The target is the delta subunit of ATP synthase from Actinomycetota.

Target sequence: MPHNRLLVKEEIATYAETLFSAASAEGQERVLAVRDQLEQVVFLYRGNADLRDAFDEIAYTAEQRRTIAQGVFEGFDPLLASVLSVMAERQDFSELSQINNAFAALIDERLGLAVVDVTTVVELDDELRTLISEKVAADLGKSVVLREHVDPSILGGIIMSTQGKRIDASIVSKLEQARTVLSESNDGGEC

Starting nanobody, numbered sequentially along the chain: DVQLVESGGGSVQAGGSLRLSCAASGKGVIIIAMGWFRQAPGKEREGVAAGLLISGKTYYADSVKGRFTVSLDNAENTVYLQMNSLKPEDTALYYCAARVQPGGDSLLSEEYDYWGQGTQVTVSS

Predicted starting complex, target first:
């Protein structure tokens, strides 16, 4: 396998572009669904040593890795499953995170959407969800799609990021203030 | 080689609930799906509920939809079956199964490679 940085960068872009082009031909909803599933695959792959052993090691032939991937990723979007199977065959899973980032960048560049990961201690209600979407969209100057996560272990209420980078602290502060105003008394975080 | 250990069976009155669990153990084996099957006396084994470990997609027999919920813990290779609103006709020996090869129908017993010993569920009227 080539270890040339330029060649690897071209492979990453090719995977992301192939997946994006195929999904976008079916519409924006499918692009966003594939994005969500690709994020899920990144997370699950990182947490599963047997998958890493199967796809990163030389114990299996290319055909065997493709067959394993077909089984493992059944139930995912067929476009995504097909790309992942090729990646398994070629042992390109070390590029998985970079492909995910490139795909997210294509969404931003081609659709004018910011996909914003929002992590909170408790689940967002509809009013706060709308407020977050509107405030962040105004700040970024583009449409926003929220991906919500609940993590009771975090401190400070709301963590937001887009493309792996945290969103400006001033935006977070304004949202925390608005959260306090909108909340009646159902969370323990209010003063 | 994969070993499956079921637990959670027992006796309950109609309308009650039980939760089954099954953990798969074994080195170097990627489990694609896990599922629950049951066999009542004098009847053929039938698929009840199953799920794909990575995607989380789930499948249910028509007879249990809305009453049973399968859930999966991918990191621990564990499948759970929450059985609510139990009926006497749910009385059976419940088997956990694991599939390690690509397959078609996740509720077909022929698609599964490894099987547990079974746990009895008895629902009295």

All structures and binding outcomes described here come from computational prediction, and none has been measured.

The first design makes the swap Ile32Trp in the binder's CDR1, where isoleucine rests against the target's Gly71. The modelled interface is much less stable than that of the parent, the best design so far. No reliable pose emerges. A glycine lets a partner approach its helix closely, and the large indole plausibly cannot fit in so narrow a space.

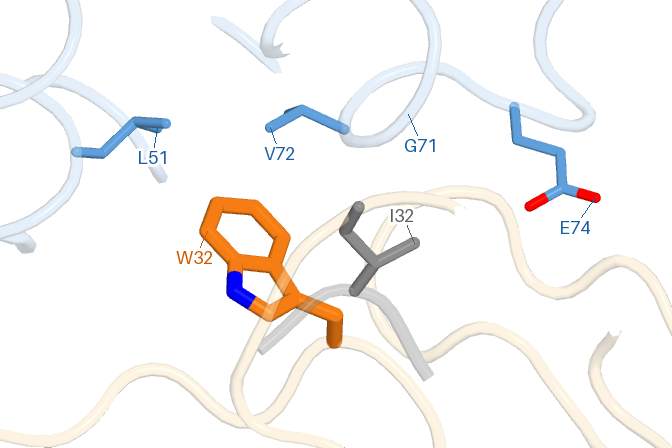
Ile32Trp near the target's Leu51, Gly71, Val72 and Glu74, with the old side chain gray, the new one orange and target residues blue. Each close-up shows one of several predicted models, with close polar atoms joined by dashes; the discussion ignores those that don't recur across predictions.

Ile30Tyr, also in CDR1, replaces a side chain that lies against the target's Asp50 and Leu51. Predicted affinity falls below that of the parent. The complex is too uncertain for new contacts to be assigned, although a rigid aromatic ring may suit this helical surface less well than a compact aliphatic group.

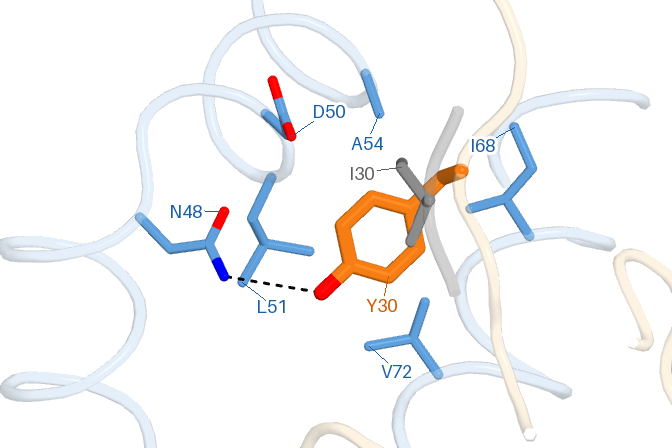
Ile30Tyr with the target's Asn48, Asp50, Leu51, Ala54, Ile68 and Val72.

In CDR2, Ile54Leu alters a residue that contacts the target's Val72, Phe73 and Phe76. The binder is predicted to bind more tightly, and this design becomes the parent. Leucine keeps those partners and adds Leu44 and Leu51, while the binder's Ile30 gains the target's Ile68. Branching farther from the backbone probably carries the side chain deeper into this hydrophobic patch.

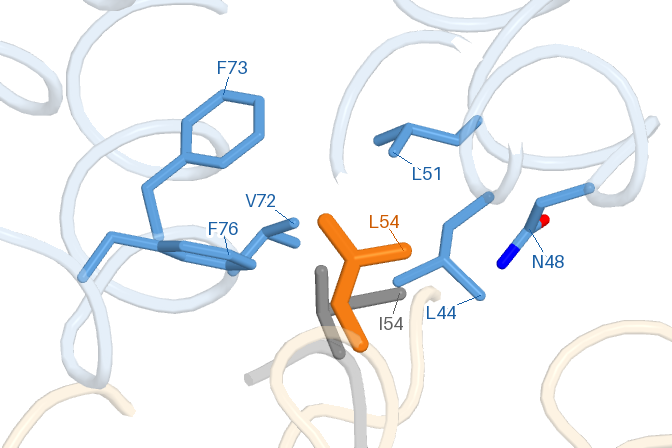
Ile54Leu among the target's Leu44, Asn48, Leu51, Val72, Phe73 and Phe76.

Gly103His adds a side chain in CDR3, where the glycine backbone forms a hydrogen bond with the target's Glu74. This design is expected to bind about as avidly as the parent, which is retained. Histidine makes no lasting contact. The binder's Ser55 loses its backbone hydrogen bond to the target's Gln40, while Ile32 gains the target's Val72. The lost bonds may be worth little, or the new contact may offset them.

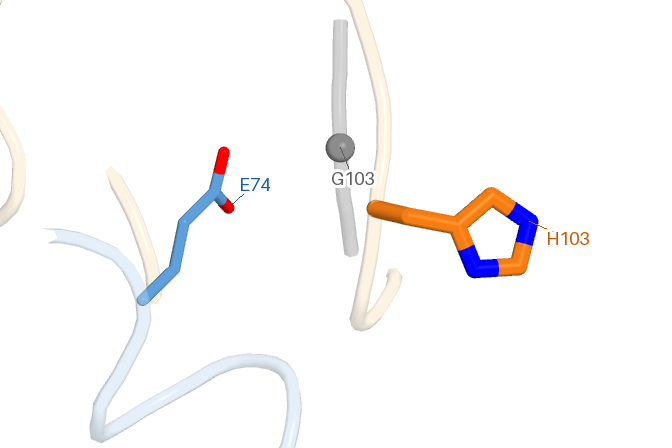
Gly103His beside the target's Glu74.

Lys57Phe changes a CDR2 residue that only grazes the target's Gly75. In the prediction, the swap looks like a step backward. Phenylalanine makes the same faint contact, and the binder's Ser55 again loses its bond to Gln40. These contacts explain little, but an exposed position may favor a charged side chain over a ring left largely unburied.

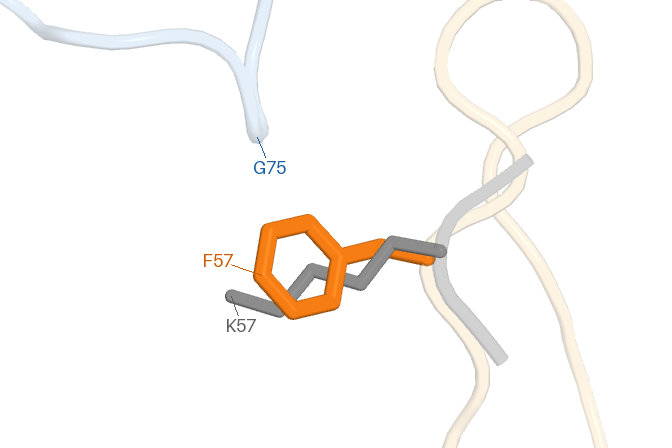
Lys57Phe beside the target's Gly75.

Ile32Leu rearranges the CDR1 side chain that faces the target's Gly71 without changing its mass. The computed interface is far less stable, and the binder finds no dependable placement. Shape therefore seems to matter here, since leucine carries its bulk farther out than isoleucine and may crowd the target's helix.

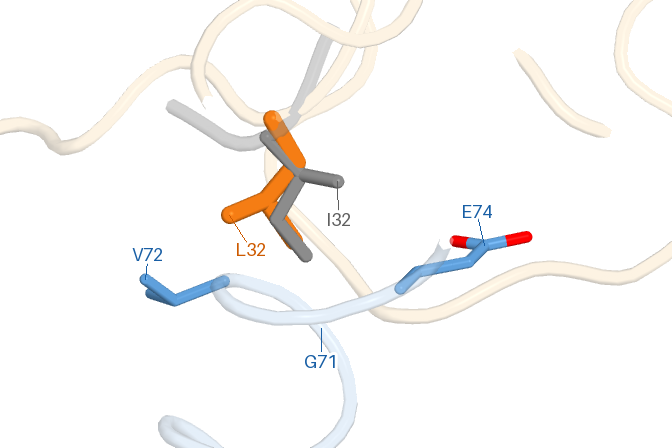
Ile32Leu near the target's Gly71, Val72 and Glu74.

Leu52Pro replaces a CDR2 residue that leans on the target's Glu74. Predicted affinity drops far below that of the parent, with no trustworthy model of the complex. Proline lacks the reach of leucine and constrains the backbone, so it may both remove the contact and distort the loop.

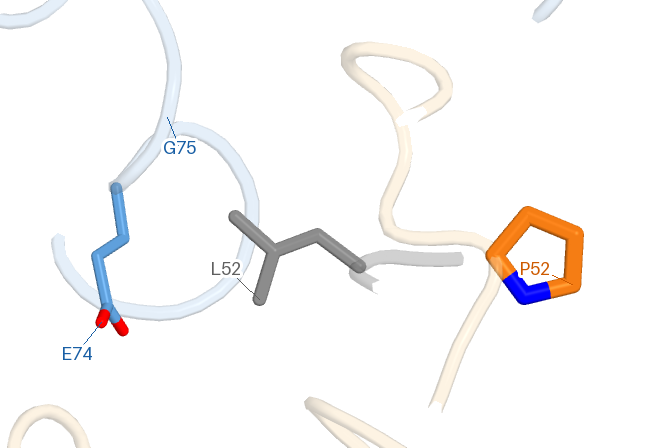
Leu52Pro near the target's Glu74 and Gly75.

Ile32Val shortens the side chain facing the target's Gly71 by one carbon. The model suggests tighter binding, and the swap is carried forward. Valine contacts both Gly71 and Val72, although the binder's Ile30 and Leu54 lose the target's Leu51 and Ser55 loses its bond to Gln40. Taken with tryptophan and leucine, this implies that a small residue branched near the backbone seats best against the helix.

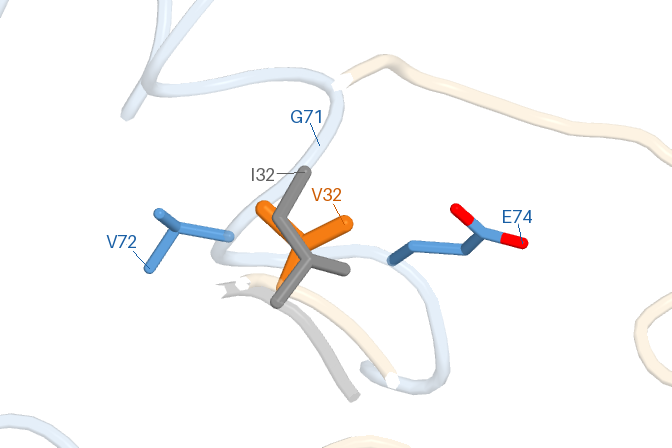
Ile32Val near the target's Gly71, Val72 and Glu74.

Pro102Ala removes a CDR3 ring that lies along the target's Thr67, Gln70 and Gly71. The design is expected to bind less avidly than the parent. Alanine merely brushes Gln70, Gly71 and Glu74, and the binder's Ile30 regains the target's Leu51 without making up the loss. Proline probably supplies both a surface that fits the helix and stiffness in the loop.

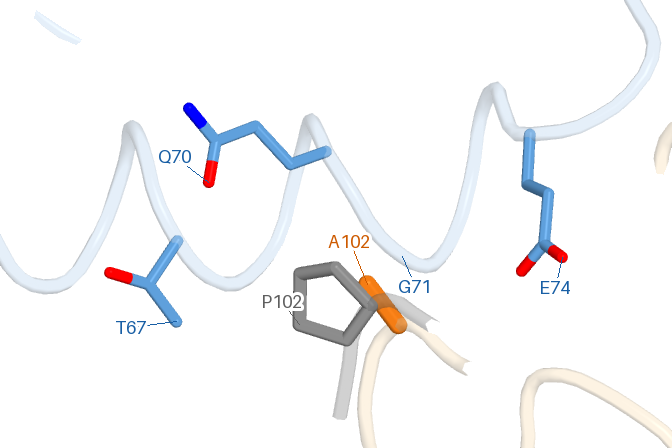
Pro102Ala with the target's Thr67, Gln70, Gly71 and Glu74.

Leu52Phe puts an aromatic ring at the CDR2 position that meets the target's Glu74. Computationally, this looks like a large step backward. Phenylalanine touches Gly75 as well as Glu74, but the binder's Pro102 loses the target's Thr67. The ring may wedge the partners apart, so that a local gain disturbs the fit elsewhere.

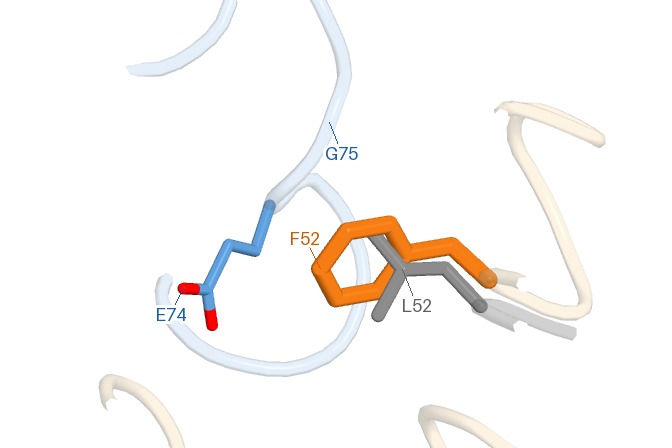
Leu52Phe beside the target's Glu74 and Gly75.

Gly103Leu changes a CDR3 glycine that, in the current parent, has only marginal contact with the target's Glu74. The predicted interface is much less stable. Leucine skims Gln70, Gly71 and Glu74, while the neighboring Pro102 loses the target's Gly71. Because histidine was tolerated, size alone is an unlikely cause, and a nonpolar group may be poorly suited to this polar edge.

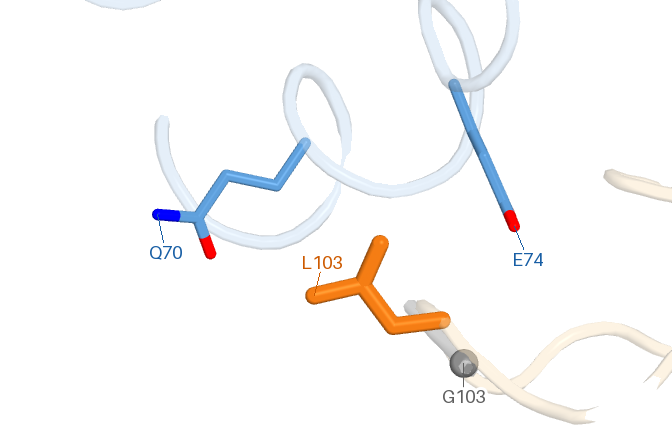
Gly103Leu near the target's Gln70 and Glu74.

Leu54Trp enlarges the CDR2 residue that sits among the target's Leu44, Val72, Phe73 and Phe76. Predicted affinity rises above that of the parent, and this design takes its place. Tryptophan keeps Leu44 and Val72 and trades the phenylalanines for Asn48 and Leu51. The binder's Ser55 gains a hydrogen bond to the backbone of the target's Glu74, and Lys57 settles against Gly75. The broad indole probably covers the hydrophobic patch more fully and reseats the loop.

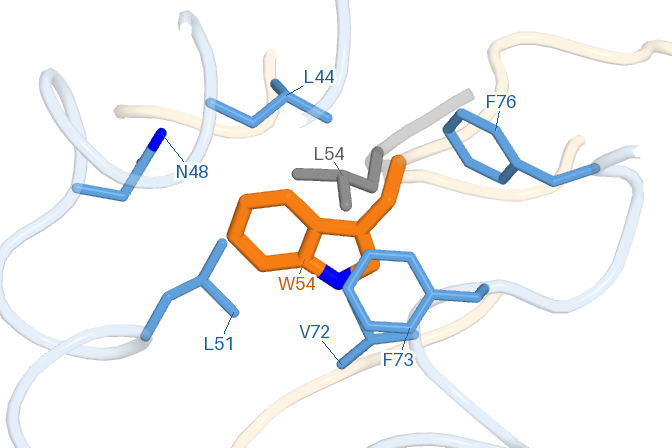
Leu54Trp among the target's Leu44, Asn48, Leu51, Val72, Phe73 and Phe76.

Leu52Val places a smaller aliphatic residue where leucine meets the target's Glu74. The binder is predicted to bind far more loosely. Valine still contacts Glu74, but the binder's Ile30 loses the target's Asp50, which hardly accounts for so large a decline. Since proline and phenylalanine also fare badly, leucine's particular length and shape may be needed to position the binder.

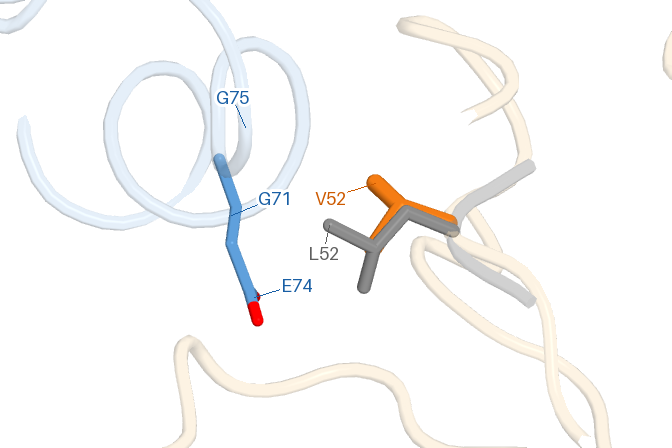
Leu52Val near the target's Gly71, Glu74 and Gly75.

Gly103Asn introduces a small amide at the CDR3 position that brushes the target's Glu74. Expected avidity for the target is about the same, and the parent stays. Asparagine finds no persistent partner, and the binder's Lys57 and Pro102 lose the target's Gly75 and Gly71, respectively. Like histidine, it can plausibly remain in solvent at little cost. Pro102 also lost Gly71 in the leucine design, so that loss alone does not explain leucine's result.

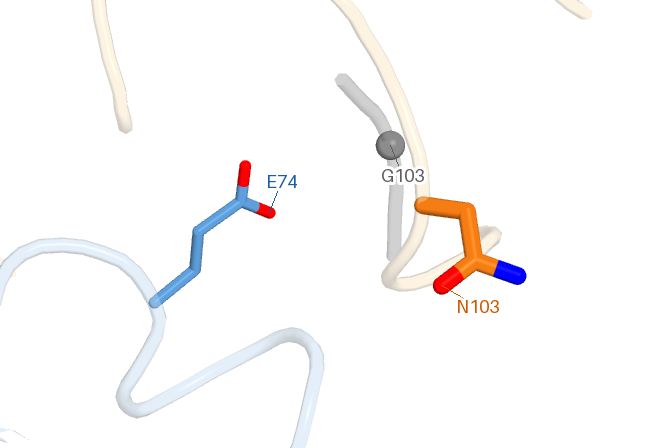
Gly103Asn beside the target's Glu74.

Arg99Lys keeps the positive charge of a CDR3 residue that forms a salt bridge with the target's Glu74. The prediction shows no real gain or loss, so arginine is kept. Lysine holds no stable contact, and the binder's Lys57 and Pro102 again lose Gly75 and Gly71. The bridge appears dispensable, perhaps because it largely replaces interactions with water, or because a nearby positive charge is sufficient.

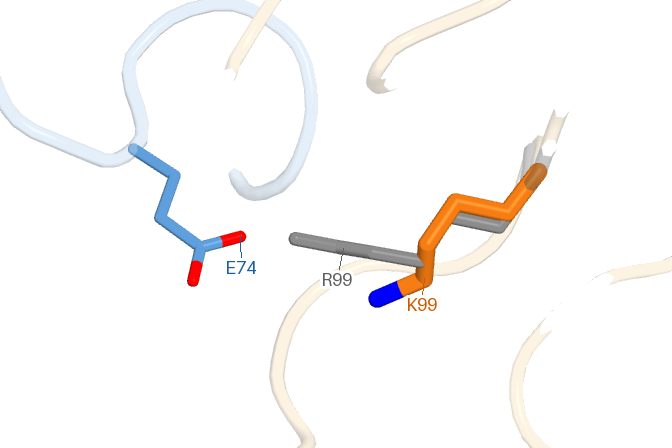
Arg99Lys near the target's Glu74.

Gly104Thr adds a small polar side chain to a CDR3 residue at the fringe of the target's Glu74. The modelled interface is about as stable as before, and the swap is not adopted. Threonine has the same slight contact, suggesting that this position lies too far out to contribute much.

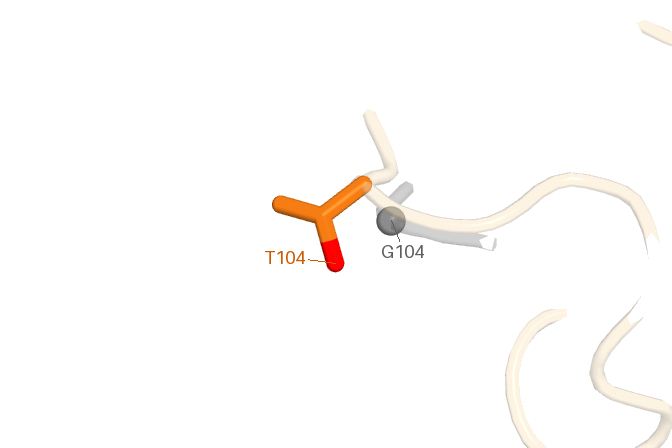
Gly104Thr, with no target residue close enough to be drawn.

Trp54Ser removes the CDR2 indole that covers the target's Leu44, Asn48, Leu51 and Val72. Predicted affinity is far below that of the parent. Serine touches Val72 and Phe76, and it forms hydrogen bonds to the backbone of Val72 and, through its own backbone, to Gln40. The binder's Ile30 loses the target's Ala54, and Lys57 loses Gly75. The new bonds apparently cannot replace the burial of a large hydrophobic surface.

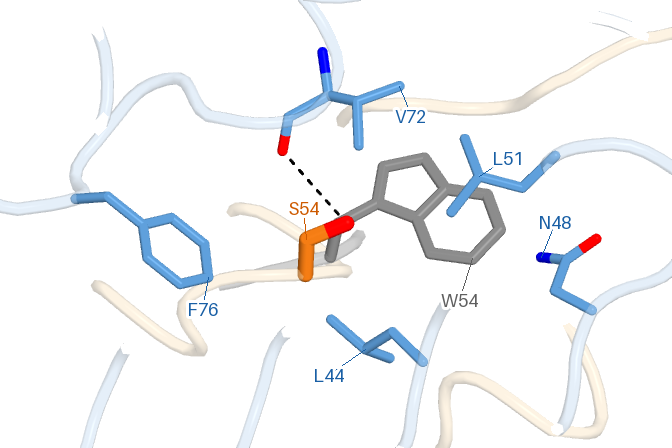
Trp54Ser among the target's Leu44, Asn48, Leu51, Val72 and Phe76.

Gly28Trp adds a large ring in CDR1, where glycine just reaches the target's Tyr60. The binder is predicted to bind much as before, and the parent is retained. The new residue forms a hydrogen bond to Tyr60 through its backbone, so the indole itself probably adds little at this peripheral site.

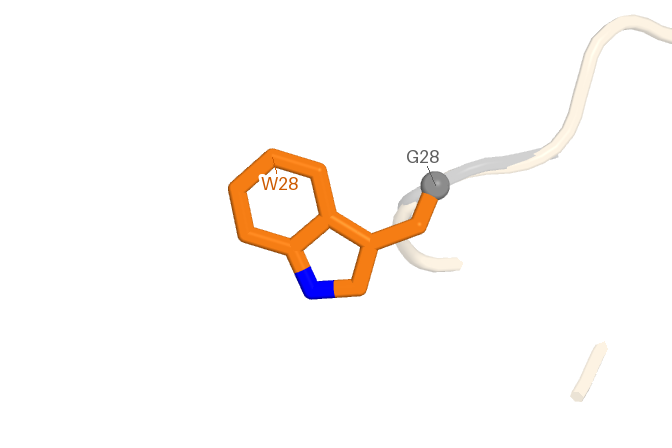
Gly28Trp, with no target residue near enough to be shown.

The best design overall carries Ile32Val and Ile54Trp, the latter reached by way of leucine. Its interface is modelled with confidence, and it is predicted to bind far better than the starting nanobody.

Final sequence: DVQLVESGGGSVQAGGSLRLSCAASGKGVIIVAMGWFRQAPGKEREGVAAGLLWSGKTYYADSVKGRFTVSLDNAENTVYLQMNSLKPEDTALYYCAARVQPGGDSLLSEEYDYWGQGTQVTVSS

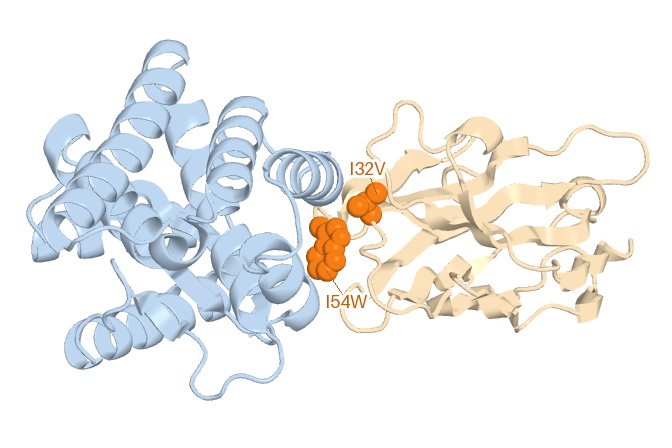
The final complex, with the target pale blue, the binder pale orange and the side chains that differ from the start shown as orange spheres.

For this target, the predictions favor a large hydrophobic residue at binder position 54, with tryptophan the best of those tried, covering the target's Leu44, Asn48, Leu51 and Val72. Position 32 calls for a small, beta-branched side chain, preferably valine, against the target's Gly71 and Val72. Around these, the models favor keeping the binder's Leu52 against Glu74, Pro102 along Thr67, Gln70 and Gly71, and Ile30 against Asp50 and Ala54. At the rim, the binder's Ser55 bonds to the backbone of the target's Glu74, though it was never varied, and lysine is preferred to phenylalanine at position 57. Arginine and lysine serve about equally at 99, and the swaps tried at 28 and 104 make little difference.

The predictions disfavor leucine or tryptophan at 32, proline, valine or phenylalanine at 52, and tyrosine at 30. They also argue against shrinking 54 to serine or 102 to alanine, and against leucine at 103, where glycine or a polar residue is tolerated. Overall, they favor close fit and hydrophobic burial over additional hydrogen bonds.